# Designing a nanobody against UPF0235 protein E3J82_03340

Our target is UPF0235 protein E3J82_03340, from a Thorarchaeota archaeon.

Target sequence: MCPTYMSKMVVEDTADGVLLRVVVKPKSRTRTFIAEIGVESVNLNLRAPAREGKANAELLKRVAKLLKLSTADVVLVSGSKSRDKTLLIRGVMADRVLGALQAVKNNK

Starting nanobody, numbered sequentially along the chain: EVQLVESGGGLVQAGESLRLSCAASGSTSSFSASGWYRQPPGKQREGVAAIILEDLPTYAESVKGRFAISKANAKNTVYLQMNSLRPEDTAVYYCKVLKQGNSYWGQGTQVTVSS

Every structure we discuss, and every gain, loss or tie, is computed rather than measured.

## Step 1: Leu53Ile

We begin with the starting nanobody as our reference. Its Leu53, in CDR2, rests against Leu98 on a target helix, and we substitute isoleucine.

The variant is less likely to bind, by the model, which cannot place it reliably. Isoleucine branches closer to the backbone than leucine, and that shape may fit the helix poorly.

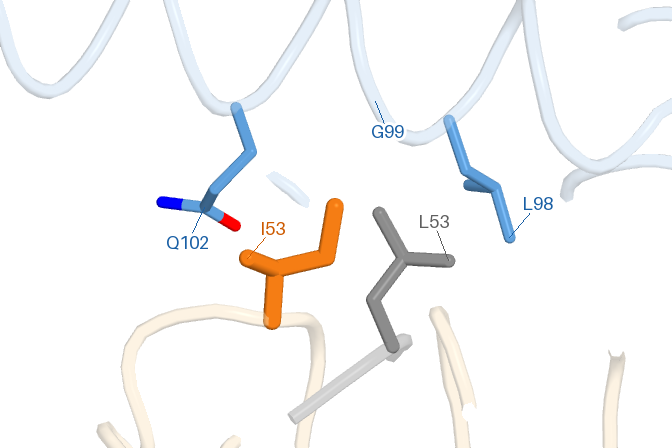
Leu53Ile beside target Leu98, Gly99 and Gln102, with the old side chain gray, the new one orange and target residues blue. The close-ups each come from a single predicted structure, whose polar contacts are dashed; a bond that most other predictions lack is treated as absent in the text.

## Step 2: Leu53Val

Now we give the same leucine's place against target Leu98 to valine.

The modelled interaction gets weaker, again without a dependable pose. Valine shares isoleucine's early branch and is shorter, so this position seems to need more than just a hydrophobic side chain.

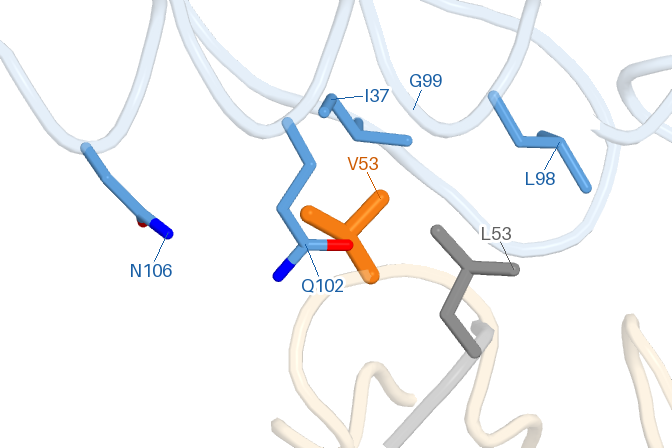
Leu53Val overlaid on the reference pose, near target Ile37, Leu98 and Gln102.

## Step 3: Ser103Val

Over in CDR3, Ser103 only grazes target Glu12. Here we try valine.

The substitution is predicted to be harmful, and no clear binding arrangement emerges. A nonpolar group may be unwelcome beside a carboxylate, but so faint a contact explains little.

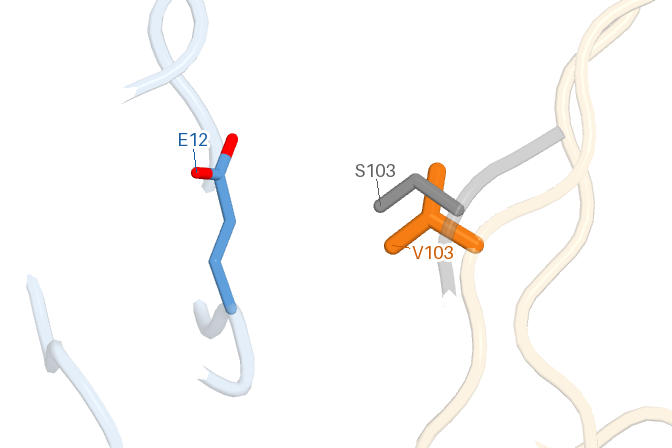
Ser103Val next to target Glu12.

## Step 4: Asp55Leu

Back in CDR2, Asp55 lies against target Gln102 and hydrogen-bonds to it. We replace it with leucine.

This is predicted to be harmless, with no real gain, so we keep the reference. Leucine gives up the hydrogen bond but packs on target Ile37 and Gln102. Elsewhere, binder Glu54 and Gly101 gain backbone hydrogen bonds, while Thr58 loses its bond to the target. These changes may simply cancel.

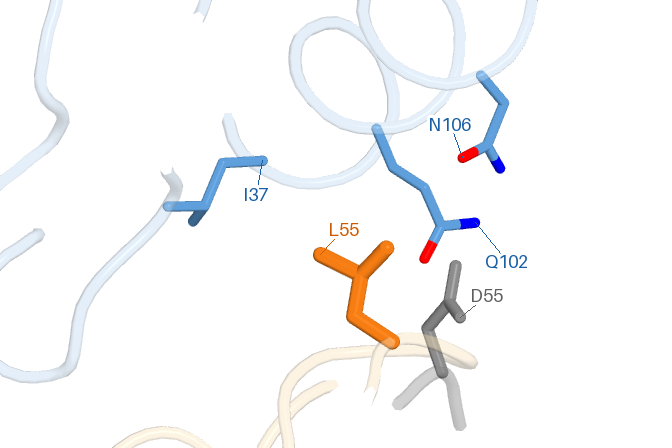
Asp55Leu with target Ile37, Gln102 and Asn106.

## Step 5: Thr58Met

Thr58, also in CDR2, hydrogen-bonds to the backbone of target Ile37 and sits against Val39. What does methionine do here?

It is predicted to destabilize the complex, and the pose becomes uncertain. Methionine has no hydroxyl to offer that backbone, and its longer side chain may be hard to accommodate.

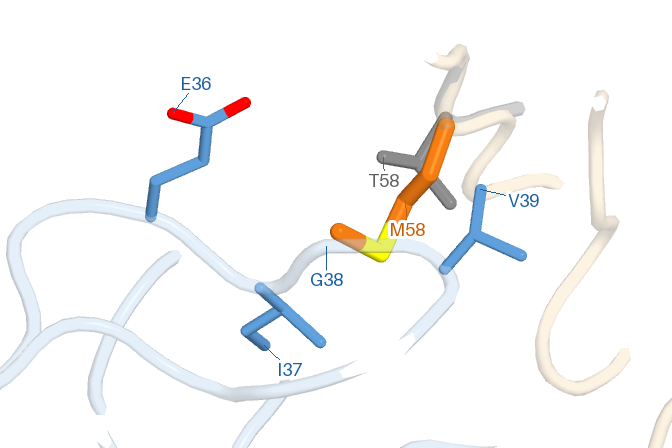
Thr58Met superimposed on the reference pose, alongside target residues Glu36 through Val39.

## Step 6: Leu56Phe

Leu56 of CDR2 just brushes target Gln102. We put in phenylalanine.

The variant is expected to be a stronger binder and becomes our reference. The ring packs against both Ile37, on a target strand, and Gln102, on the helix. Its broad face probably covers surface that leucine leaves exposed.

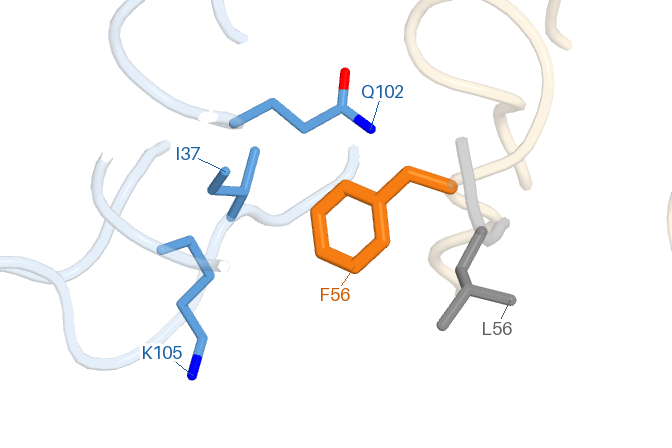
Leu56Phe among target Ile37, Gln102 and Lys105.

## Step 7: Thr58Ala

With Phe56 in place, Thr58 bonds to the target's Ile37 backbone and contacts Gly38 and Val39. We trim it to alanine.

By the model, this nanobody is far less likely to bind, and it has no trustworthy pose. A smaller and a larger replacement have now both cost us, which points to the hydroxyl they both lack.

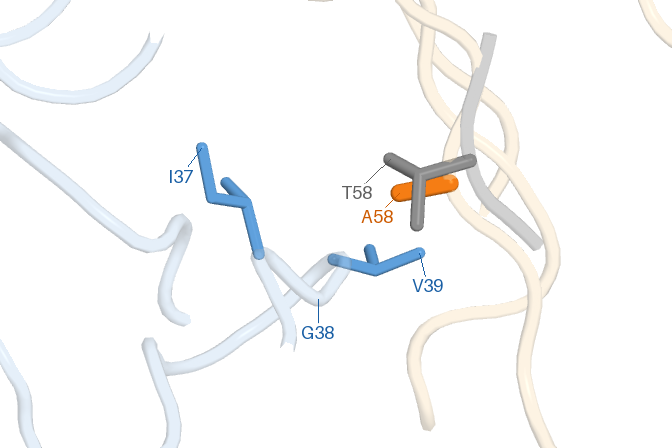
Thr58Ala facing target Ile37, Gly38 and Val39.

## Step 8: Asp55Asn

In the current reference, Asp55 is only in glancing contact with target Gln102. Asparagine keeps its size and removes its charge.

The modelled interaction is essentially unchanged, and Asp55 stays. Asparagine makes no lasting contact with the target. Taken with the leucine result, this suggests that little depends on the charge here.

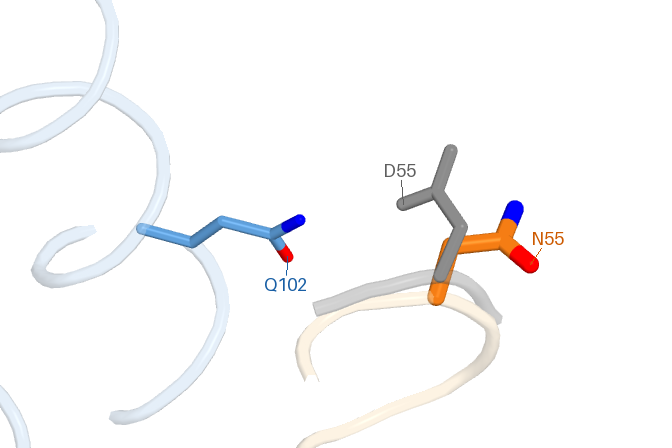
Asp55Asn near target Gln102.

## Step 9: Phe56Glu

Next we exchange the Phe56 ring, which lies on target Ile37 and Gln102, for glutamate.

The modelled interaction gets much weaker, and the nanobody cannot be docked with confidence. We have probably lost the ring's packing and put a charge beside a hydrophobic residue. Any attraction to nearby target Lys105 appears not to compensate.

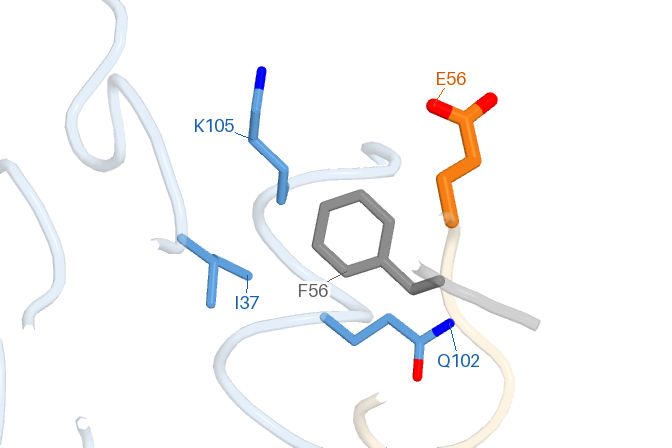
Phe56Glu laid onto the reference pose, with target Ile37, Gln102 and Lys105.

## Step 10: Ser34Ala

Let's turn to CDR1, where Ser34 has no consistent contact with the target. Alanine removes its hydroxyl.

This substitution is predicted to be helpful, so we carry it forward alongside Phe56. Ala34 lightly touches Met9, in a target loop. A nonpolar neighbor may suit that methionine better, although so light a touch hardly accounts for the gain.

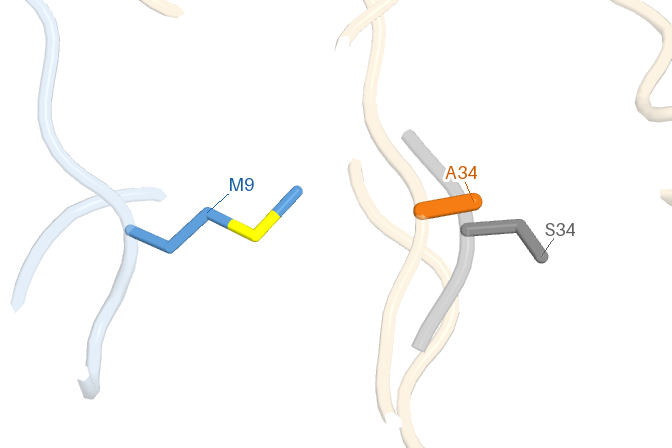
Ser34Ala beside target Met9.

## Step 11: Ile52Lys

Ile52 in CDR2 leans on target Leu98. We change it to lysine.

We expect a far weaker binder, and the model settles on no convincing pose. The likely problem is a charge in a hydrophobic patch, where lysine would have to shed water without a compensating partner.

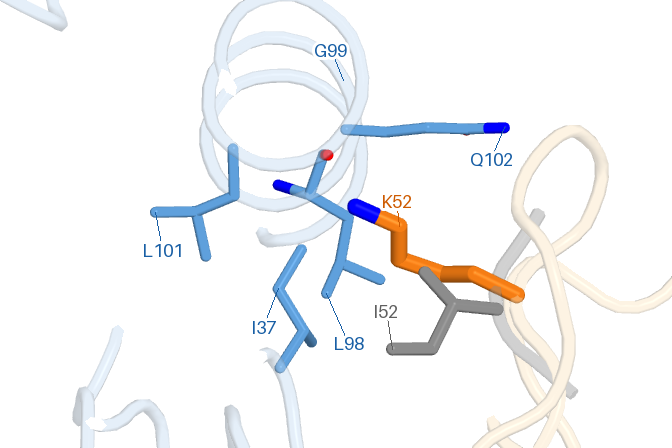
Ile52Lys overlaid on the reference pose, near target Ile37, Leu98 and Leu101.

## Step 12: Asn102Ser

The binder's Asn102, in CDR3, makes no regular contact with the target. We shorten it to serine.

The predicted effect is neutral, and the reference stands. Serine stays clear of the target too, which probably explains the tie. Binder Lys96 picks up a hydrogen bond to the backbone of target Ser7, without a net benefit.

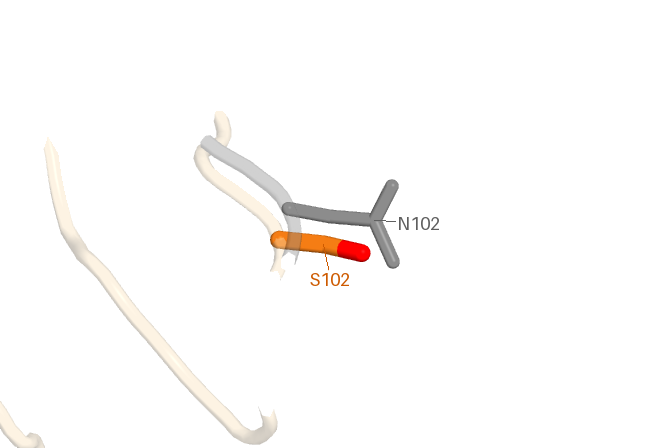
Asn102Ser, with no target residue close enough to draw.

## Step 13: Gly101Asp

Next door, Gly101 skims target Asp13 and Met93. Here we introduce aspartate.

The complex is predicted to be destabilized. The new side chain packs on target Met93, but it brings a negative charge close to Asp13, and repulsion is a plausible cause. Binder Ala33 also loses its contact with target Met9.

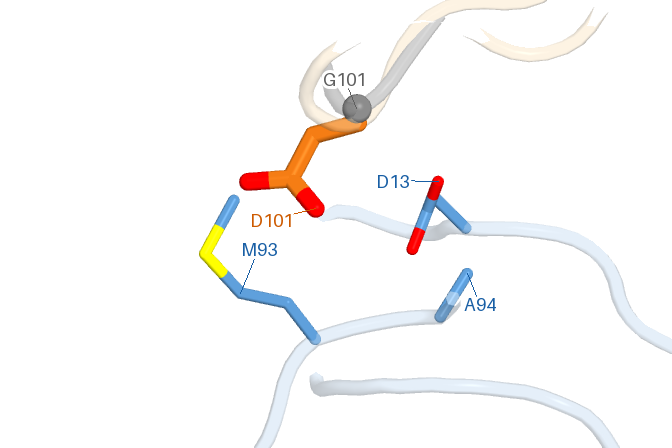
Gly101Asp with target Asp13, Met93 and Ala94.

## Step 14: Ala33Tyr

In the reference, Ala33 of CDR1 sits against target Met9. We enlarge it to tyrosine.

This variant is less likely to bind, by the model. Yet tyrosine reaches target Met9, Val10 and Leu98, and hydrogen-bonds to the Val39 backbone. Look at the rest of the binder, though: Leu53 shifts from target Leu98 to Gln102, and framework Tyr37 loses target Ser7 and Lys8. The ring may be making room for itself at their expense.

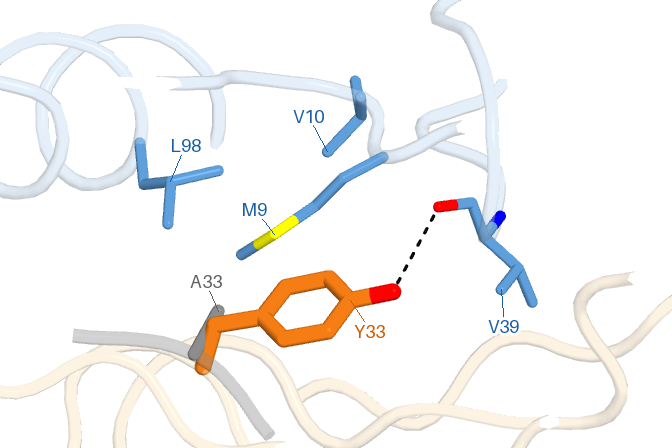
Ala33Tyr among target Met9, Val10, Val39 and Leu98.

## Step 15: Ala33Ile

We take that same alanine, against target Met9, and substitute isoleucine.

The change is predicted to stabilize the complex, and Ile33 joins Ala34 and Phe56 in the reference. Isoleucine keeps the Met9 contact and extends to target Leu98, with no contacts lost elsewhere. It seems large enough to bridge loop and helix, yet small enough to leave its neighbors in place.

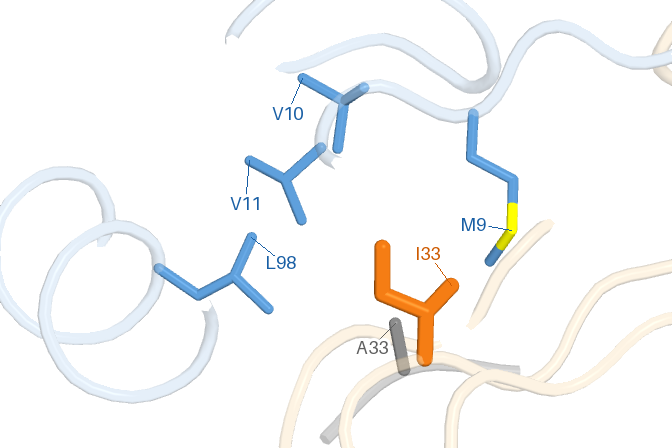
Ala33Ile with target Met9, Val10, Val11 and Leu98.

## Step 16: Leu53Ile

Binder Leu53 now packs on both Asp95 and Leu98 of the target. We try isoleucine again in this setting.

It is predicted to be very harmful. This time we do have a pose: Ile53 retains target Leu98 but loses Asp95. New contacts from binder Arg45, Gly47 and Ala50 do not rescue it. As before, leucine's shape appears to match the helix better.

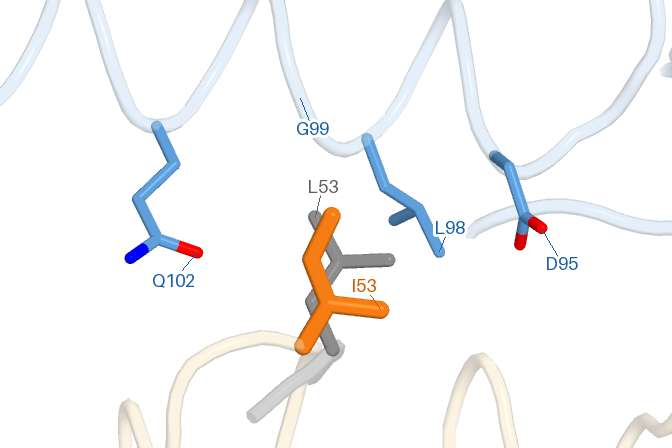
Leu53Ile beside target Asp95, Leu98, Gly99 and Gln102.

## Step 17: Thr58Ala

We also revisit alanine at position 58, where threonine still bonds to the target's Ile37 backbone and rests on Gly38 and Val39.

The modelled interaction gets weaker, though the drop is smaller than in step 7, and we keep threonine. Alanine preserves the packing on Gly38 and Val39 but loses the hydrogen bond, which strengthens the case that the hydroxyl matters. A new backbone bond from binder Gly47 to target Glu40 does not make up for it.

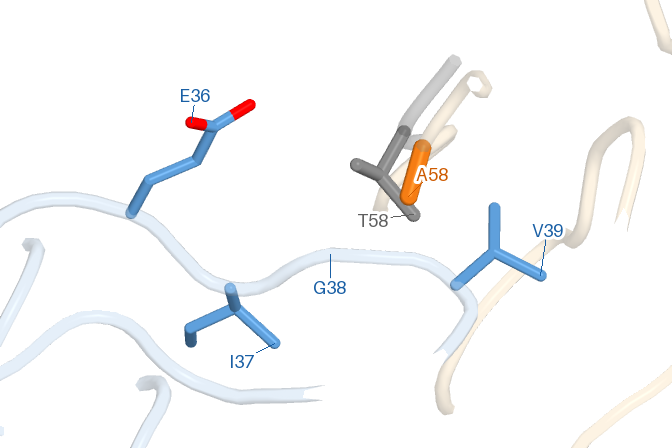
Thr58Ala alongside target Glu36, Ile37, Gly38 and Val39.

## The resulting design and what the target wants

Our best design is the one from step 15, carrying Ala33Ile/Ser34Ala/Leu56Phe. It is expected to be a much stronger binder than the starting nanobody, although confidence in its modelled interface is only moderate.

Final sequence: EVQLVESGGGLVQAGESLRLSCAASGSTSSFSIAGWYRQPPGKQREGVAAIILEDFPTYAESVKGRFAISKANAKNTVYLQMNSLRPEDTAVYYCKVLKQGNSYWGQGTQVTVSS

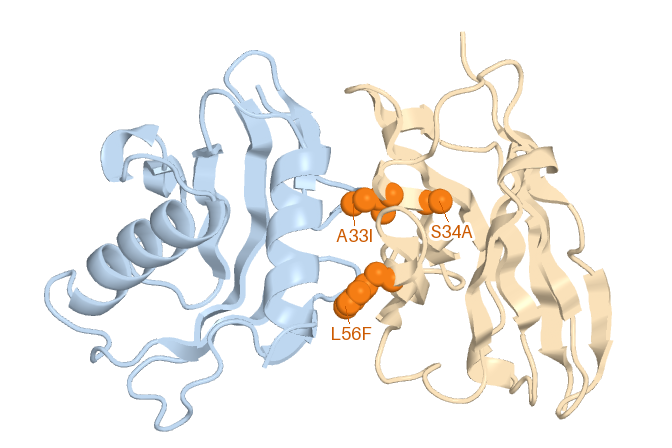
The final complex, with the target pale blue, the binder pale orange and the side chains that differ from the start as orange spheres.

So what do the predictions favor? Above all, well-fitted hydrophobic side chains over target Met9, Ile37 and Leu98. Binder position 33 does well with the medium-sized isoleucine, bridging Met9 and Leu98, and position 34 with alanine. Ile52 covers target Ile37 and Leu98, while position 53 prefers leucine against the helix. Position 56 favors an aromatic ring, which in the final design lies on target Ile37, Gln102 and Lys105.

The polar feature with the best support is the hydroxyl of binder Thr58, bonded to the target's Ile37 backbone. Other binder contacts remain untested: Ser32 hydrogen-bonds to target Asp95, Lys64 forms a salt bridge with target Glu36, and Lys96 hydrogen-bonds to target Ser7. Binder Lys96 and Leu98 also pack on target Met9, and Tyr37 on target Val39. Binder positions 55 and 102 tolerate the substitutions we tried.

The predictions argue against lysine at binder position 52, glutamate at 56, early-branching side chains at 53, valine at 103, losing the hydroxyl at 58, and a negative charge near target Asp13. They also argue against a residue as bulky as tyrosine at 33, since extra contacts seem to pay only when the rest of the interface keeps its fit.